Q: The target is an ArsR family transcriptional regulator from Hyphomicrobiales: MSFASRLEEEARLVILRVLAEQPDLRVNSSMLRDELDALWGINRTRDWLHVQLGWLAEMGAITVQDVATVKIATLTARGLDHVERRIVLPGVKRPSPPEA

The starting antibody Fv, numbered sequentially along each chain, is: VH: EVQLVESGGGLVQPGGSLRLSCAASGFTFSTAYMNWVRQAPGKGLEWVGEIASNKNVTTTHYAESVKGRFTISRDDSKNSLYLQMNSLKTEDTAVYYCARHDFYKDSQDYYVGGFDPWGQGTTVTVSS VL: DIVMTQTPLSLSVTPGQPASISCKSSQSLVDADGYTFLNWVLQKPGQSPQRLIYEASTRASGVPDRFSGSGSGTDFTLKISRVEAEDVGVYYCMQDFKFKTFGQGTKLEIK

Here is the predicted structure of the unmutated complex.
Amino acid sequence: MSFASRLEEEARLVILRVLAEQPDLRVNSSMLRDELDALWGINRTRDWLHVQLGWLAEMGAITVQDVATVKIATLTARGLDHVERRIVLPGVKRPSPPEA
Amino acid sequence: EVQLVESGGGLVQPGGSLRLSCAASGFTFSTAYMNWVRQAPGKGLEWVGEIASNKNVTTTHYAESVKGRFTISRDDSKNSLYLQMNSLKTEDTAVYYCARHDFYKDSQDYYVGGFDPWGQGTTVTVSS
Amino acid sequence: DIVMTQTPLSLSVTPGQPASISCKSSQSLVDADGYTFLNWVLQKPGQSPQRLIYEASTRASGVPDRFSGSGSGTDFTLKISRVEAEDVGVYYCMQDFKFKTFGQGTKLEIK
Repeated sequence: MSFASRLEEEARLVILRVLAEQPDLRVNSSMLRDELDALWGINRTRDWLHVQLGWLAEMGAITVQDVATVKIATLTARGLDHVERRIVLPGVKRPSPPEA
Repeated sequence: EVQLVESGGGLVQPGGSLRLSCAASGFTFSTAYMNWVRQAPGKGLEWVGEIASNKNVTTTHYAESVKGRFTISRDDSKNSLYLQMNSLKTEDTAVYYCARHDFYKDSQDYYVGGFDPWGQGTTVTVSS
Repeated sequence: DIVMTQTPLSLSVTPGQPASISCKSSQSLVDADGYTFLNWVLQKPGQSPQRLIYEASTRASGVPDRFSGSGSGTDFTLKISRVEAEDVGVYYCMQDFKFKTFGQGTKLEIK
């Protein structure tokens, strides 16, 4: 597995985790990009991020709404269940077990 | 004993509606991902859709051939899965199975996939 | 949508002889953690489908060891080392990588 593929799968997990922490389970793509860069060290273009959101939407992990030039991502039950380790979503890095 | 039992099949005219039920026992239904799969006479298996289970968020997904016409629902207090079929077409004629898709857990090599169990099926015939 | 293609669609085998069924997916079913989202399902005559193999090669509980699954990526094989009369039925591959898609099925008959 290439570094690029592992980075994509890690970014997808981070996106789901950030969404899961929101009261309404959603965040716009500009804020997601900032979060990936600032706190996770994943510095990629907005277009790259939009590709990851498209992947997650195709897998049923999120829904995406287009608003002007940004996208709004909303977590689904499938996405939340992956974050909480109830199911495994292919193409998304698996979450580590919570520490004791 | 883990068991799924479908009911509600029958003969219906094109354009009609029908509601199928699936009664579950022997496992924790409220956390299970449930699916409908159908099989037209003499044909192979075709996935119809799934319903996720989460106390705060419930989502459904459907095969393109039934999207907009079929609705999957569940009643966890009755351990029951439902398939509401509207605007039925002759090509919807099939045996309809409910099936549980196994859960995955976060642990090395813990993936357990596929459908288990399957119900016995209930027959829907759409004919004039 | 992931398309699953099985070959052959029908197979007639003398008891005691091996059988092999191929399944190809239109895209890779392997994720970065190395798990393979490929399953085999058996439907015996007059019965409901039953899980046979999951994760490409893991036999479900109660499945005899004469059944084996192999493959990775997009090319998968189910083998029966010694076909018995009870093995008759239709075998389906099924992907659970992106929702679910079945292959067309392979009917196994005893010659």

A: The structures and binding effects discussed here are a model's predictions, and none has been measured.

Q: What does VH Y110H do in the first trial?

A: It is predicted to be tolerated, and the starting design remains the reference, the best so far. Neither tyrosine nor histidine at this CDR-H3 position holds a steady contact with the target. Neighbouring VH Asp109 gains a salt bridge to target Arg85, with no net benefit.

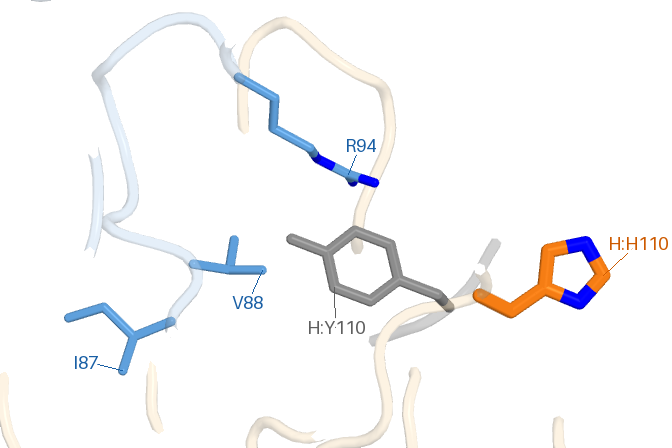
VH Y110H near target Ile87, Val88 and Arg94, with the old side chain gray, the new one orange and target residues blue. These views use one predicted model apiece and draw its polar contacts as dashes; the text counts only contacts that most of the models share.

Q: What about VH N54L + VL F37D?

A: The pair is predicted to be severely damaging. VL Phe37 in CDR-L1 rests against target Val88 and Pro90, while VH Asn54 in CDR-H2 has no stable partner. The variant cannot be placed reliably on the target. Putting a charge against a nonpolar patch is a likely cause, though neither mutation is tested alone.

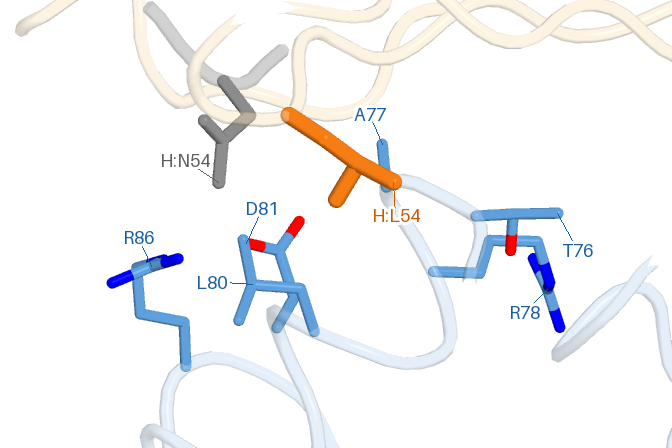
VH N54L laid onto the reference pose, with target Thr76, Ala77, Arg78, Leu80, Asp81 and Arg86.

Q: How does VH E50K fare?

A: This charge reversal is predicted to be highly damaging. VH Glu50 in CDR-H2 forms a salt bridge with target Arg78, and with lysine no convincing complex emerges. Presumably repulsion replaces the attraction.

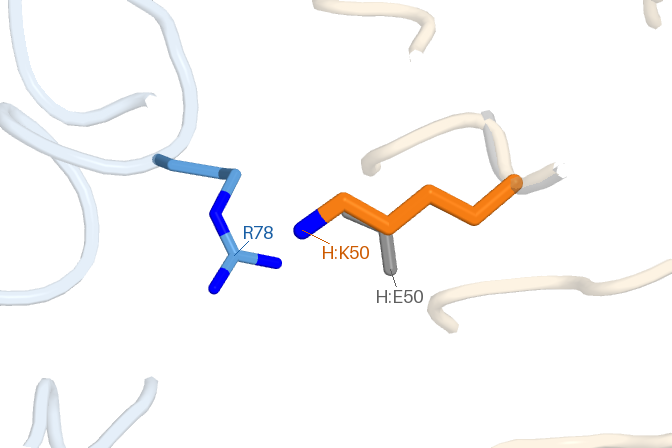
VH E50K laid onto the reference pose, beside target Arg78.

Q: And VL F99L?

A: It is predicted to be damaging. VL Phe99 in CDR-L3 lies against target Met59 and Arg78, whereas the leucine variant's binding mode is uncertain. Leucine is still hydrophobic, but may lack the broad, flat face needed to span these two helical residues.

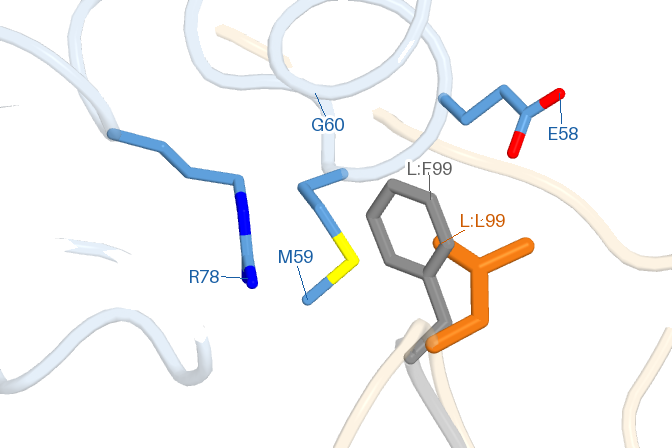
VL F99L laid onto the reference pose, with target Glu58, Met59, Gly60 and Arg78.

Q: What happens with VH Y33E?

A: A severely damaging effect is predicted. VH Tyr33 in CDR-H1 contacts target Arg78, Asp81 and Ile87, and hydrogen-bonds to that aspartate. With glutamate, the Fv finds no dependable placement. It probably loses the ring's packing and brings a negative charge too close to target Asp81.

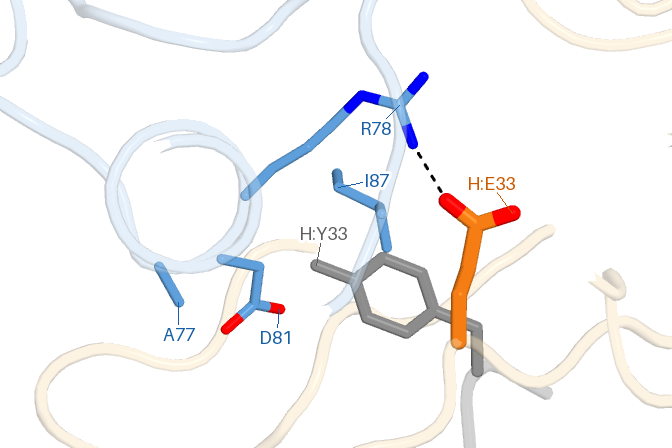
VH Y33E with target Ala77, Arg78, Asp81 and Ile87.

Q: What does VL A32S do?

A: It is predicted to be strongly advantageous and becomes the reference. VL Ala32 in CDR-L1 touches target Met1 and Glu9, bonding to the glutamate through its backbone. Serine keeps the contact with target Met1 and offers target Glu9 a side-chain hydrogen bond. A small hydroxyl suits a carboxylate, which plausibly explains the gain.

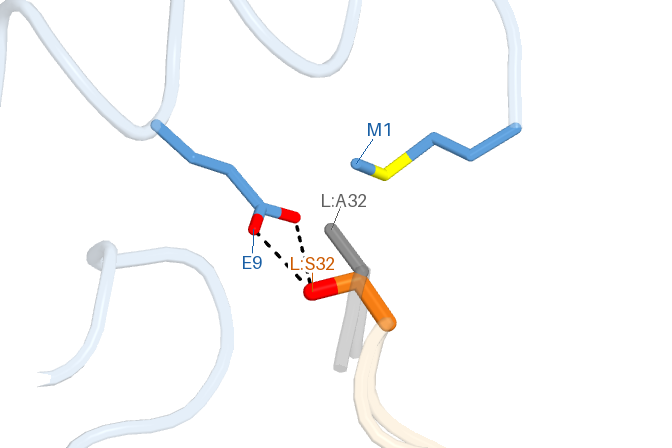
VL A32S with target Met1 and Glu9.

Q: How about VH N56R?

A: This mutation is predicted to be highly advantageous and is carried forward. VH Asn56 in CDR-H2 has no lasting contact. Arginine reaches the backbone of target Ala20, Gln22 and Pro23 with hydrogen bonds and lies along target Leu25 and Leu80. VH Asn54 also gains hydrogen bonds to target Asp81 and the backbone of target Ala77. The longer side chain seems to extend the interface and help seat the loop.

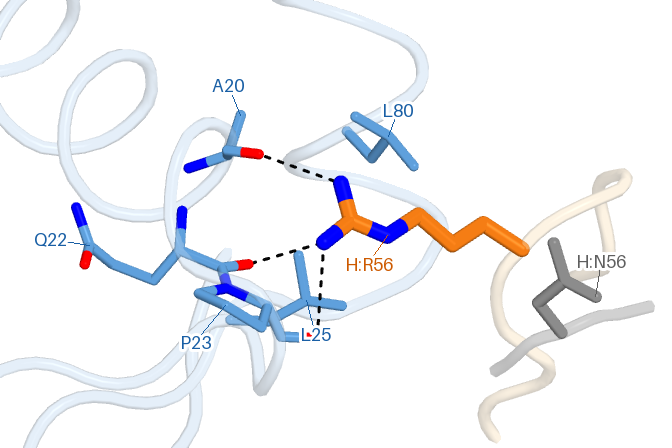
VH N56R with target Ala20, Gln22, Pro23, Leu25 and Leu80.

Q: And VH A52R?

A: It is predicted to be very damaging. VH Ala52 in CDR-H2 only grazes target Ala77. Arginine presses against target Arg78, bringing like charges together. VH Tyr33 loses its packing with target Arg78, as does VH Asn54 with target Asp81. Both repulsion and crowding may contribute.

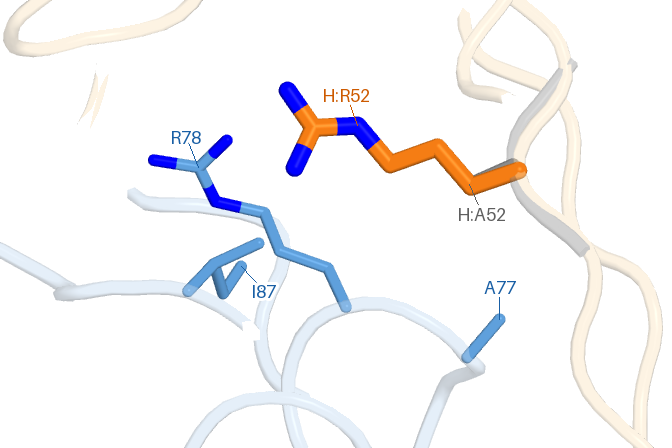
VH A52R with target Ala77, Arg78 and Ile87.

Q: What comes of VH V112S + VL K100F?

A: Together they are predicted to be advantageous, and both enter the reference. VL Lys100 in CDR-L3 holds a positive charge near target Arg78, which the neutral phenylalanine merely brushes. In CDR-H3, VH Val112 has no steady contact, and serine lightly touches target Val88. Packing is also gained between VH Gln108 and target Pro97, and between VL Phe99 and target Arg78. Relief of repulsion is a reasonable explanation, but the trial does not separate the mutations.

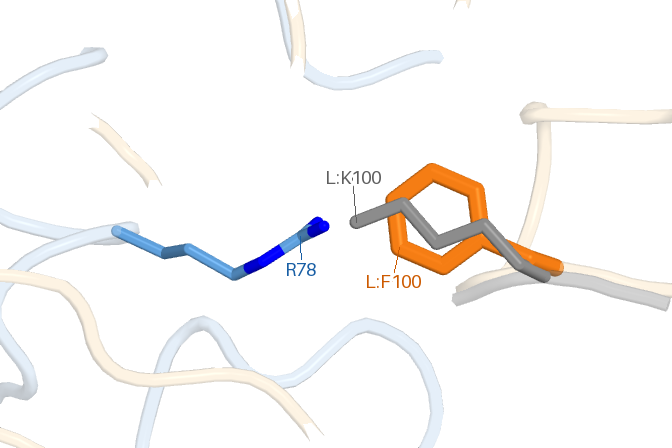
VL K100F beside target Arg78.

Q: What about VH Y111L + VL D31A?

A: The combination is predicted to be tolerated, leaving the reference unchanged. VH Tyr111 in CDR-H3 skims target Val88, and leucine skims target Val88 and Arg94. In CDR-L1, alanine preserves the packing of VL Asp31 against target Pro90, so the carboxylate appears dispensable in this reference.

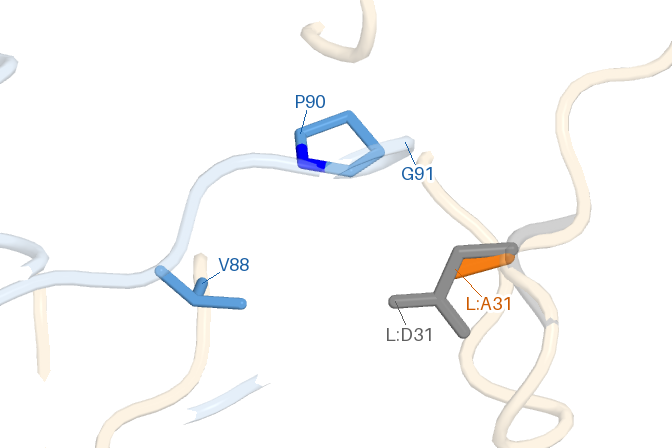
VL D31A with target Val88, Pro90 and Gly91.

Q: How does VH Q108M + VH Y111I compare?

A: These CDR-H3 mutations are predicted to be neutral and are not kept. Like VH Gln108, methionine contacts target Pro97 and bonds through its backbone to target Arg85, an interaction that needs no particular side chain. VH Ile111 sits more firmly against target Val88 than the tyrosine does, without an overall gain.

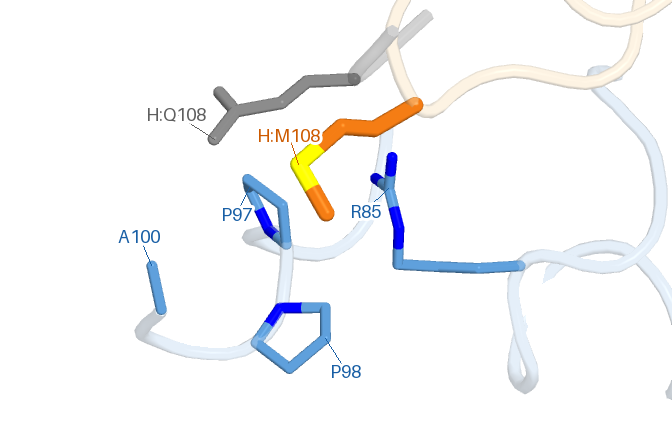
VH Q108M with target Arg85, Pro97, Pro98 and Ala100.

Q: And VH R56K + VH Q108D?

A: The pair is predicted to be tolerated, and the reference stands. VH Lys56 still touches target Leu80 but lacks arginine's hydrogen bonds, and both it and VH Val57 lose contact with target Leu25. VH Asp108 keeps the backbone bond to target Arg85 but lets go of target Pro97. The contacts do not explain why these losses cost so little. A long, positive side chain at VH position 56 may matter more than arginine's particular bonds.

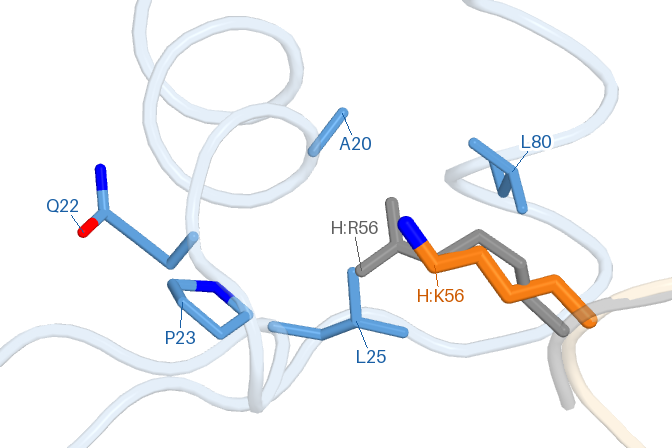
VH R56K with target Ala20, Gln22, Pro23, Leu25 and Leu80.

Q: What does VH F103Q do?

A: It is predicted to be tolerated but is not adopted. VH Phe103 in CDR-H3 covers target Ile87 and Val88, while glutamine retains only the isoleucine. VH Gln108 also parts from target Pro97, and VL Phe99 from target Arg78. The ring at VH position 103 therefore seems optional.

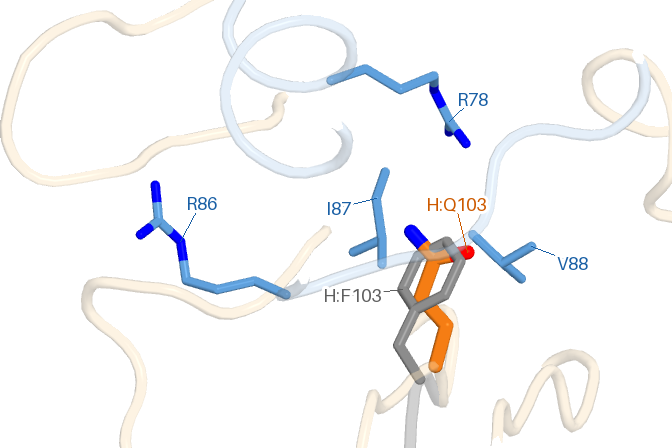
VH F103Q with target Arg78, Arg86, Ile87 and Val88.

Q: How does VL D33T fare?

A: A neutral effect is predicted, so the reference holds. Aspartate and threonine at this CDR-L1 position both lean on target Arg94. The salt bridge that VL Asp33 makes in the starting design is already absent from the reference, which may be why its charge is expendable.

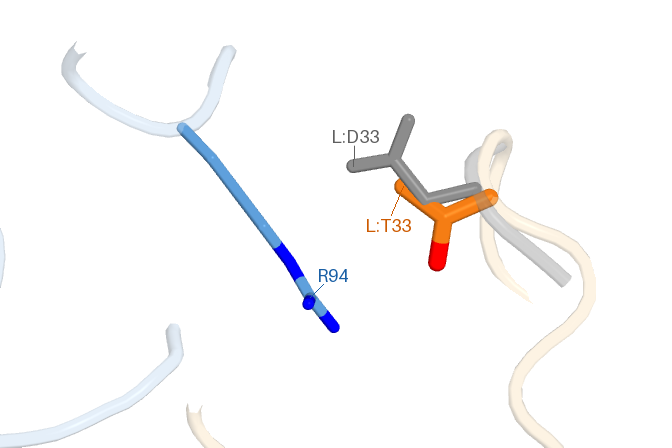
VL D33T beside target Arg94.

Q: What about VH Y104I + VH Q108D?

A: They are predicted to be tolerated together, without displacing the reference. Neither VH Tyr104 nor its replacement steadily engages the target from CDR-H3. This time VH Asp108 keeps both the backbone bond to target Arg85 and the contact with target Pro97. VH Tyr110 adds a hydrogen bond to the backbone of target Arg85, to no evident advantage.

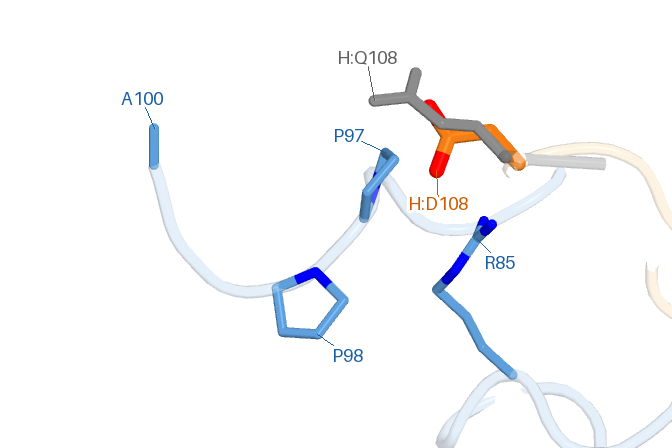
VH Q108D with target Arg85, Pro97, Pro98 and Ala100.

Q: And VH S112R + VL F99W?

A: This pair is predicted to be neutral and is not carried forward. VH Arg112 gives up serine's faint contact with target Val88. VL Trp99 preserves phenylalanine's packing against target Met59, Gly60 and Arg78 and adds a hydrogen bond to the backbone of target Glu58.

Elsewhere, gains and losses may cancel. VH Tyr33 bonds to the backbone of target Arg78, VH Phe103 meets that same arginine, and VH Lys105 pairs backbones with target Arg86. Meanwhile VH Tyr33 leaves target Ile87, VH His61 leaves target Gly60, and VH Gln108 loses its bond to target Arg85.

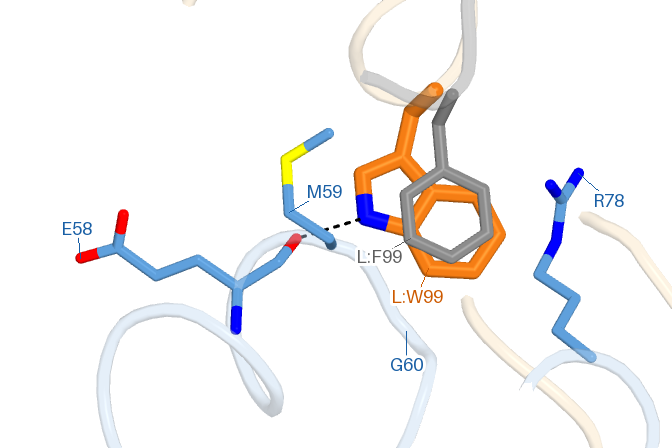
VL F99W with target Glu58, Met59, Gly60 and Arg78.

Q: Which design ranks best overall?

A: The one carrying VH N56R + VH V112S + VL A32S + VL K100F, which is predicted to be far better than the start and has a confidently modelled interface: VH: EVQLVESGGGLVQPGGSLRLSCAASGFTFSTAYMNWVRQAPGKGLEWVGEIASNKRVTTTHYAESVKGRFTISRDDSKNSLYLQMNSLKTEDTAVYYCARHDFYKDSQDYYSGGFDPWGQGTTVTVSS VL: DIVMTQTPLSLSVTPGQPASISCKSSQSLVDSDGYTFLNWVLQKPGQSPQRLIYEASTRASGVPDRFSGSGSGTDFTLKISRVEAEDVGVYYCMQDFKFFTFGQGTKLEIK

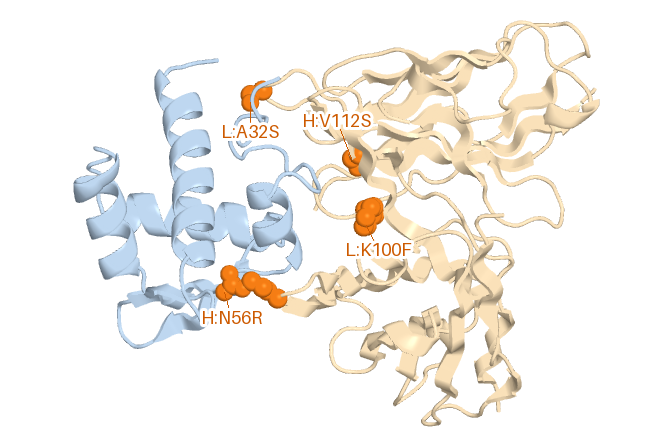
The final complex, with the target pale blue, the binder pale orange and side chains that differ from the start as orange spheres.

Q: What does this target want from a binder?

A: The predictions favor acidic and aromatic partners around target Arg78: glutamate at VH 50, tyrosine at VH 33, which also bonds to target Asp81, and an aromatic ring at VL 99. They also favor a small hydrogen-bond donor at VL 32 for target Glu9, and a long, positive side chain at VH 56 reaching target Leu80.

Paired mutations suggest, less firmly, an uncharged residue at VL 100 and a nonpolar one at VL 37 against target Val88 and Pro90. VL Phe97 on target Trp55, Met59 and Pro90, and the salt bridge from VL Lys98 to target Glu58, appear in both the starting and final models, but neither is varied. VL 31 and 33 and much of CDR-H3 accept substitutions.

The predictions argue against positive charge near target Arg78 at VH 50 or 52, acidic replacements for the rings at VH 33 and probably VL 37, and shrinking VL Phe99 to leucine.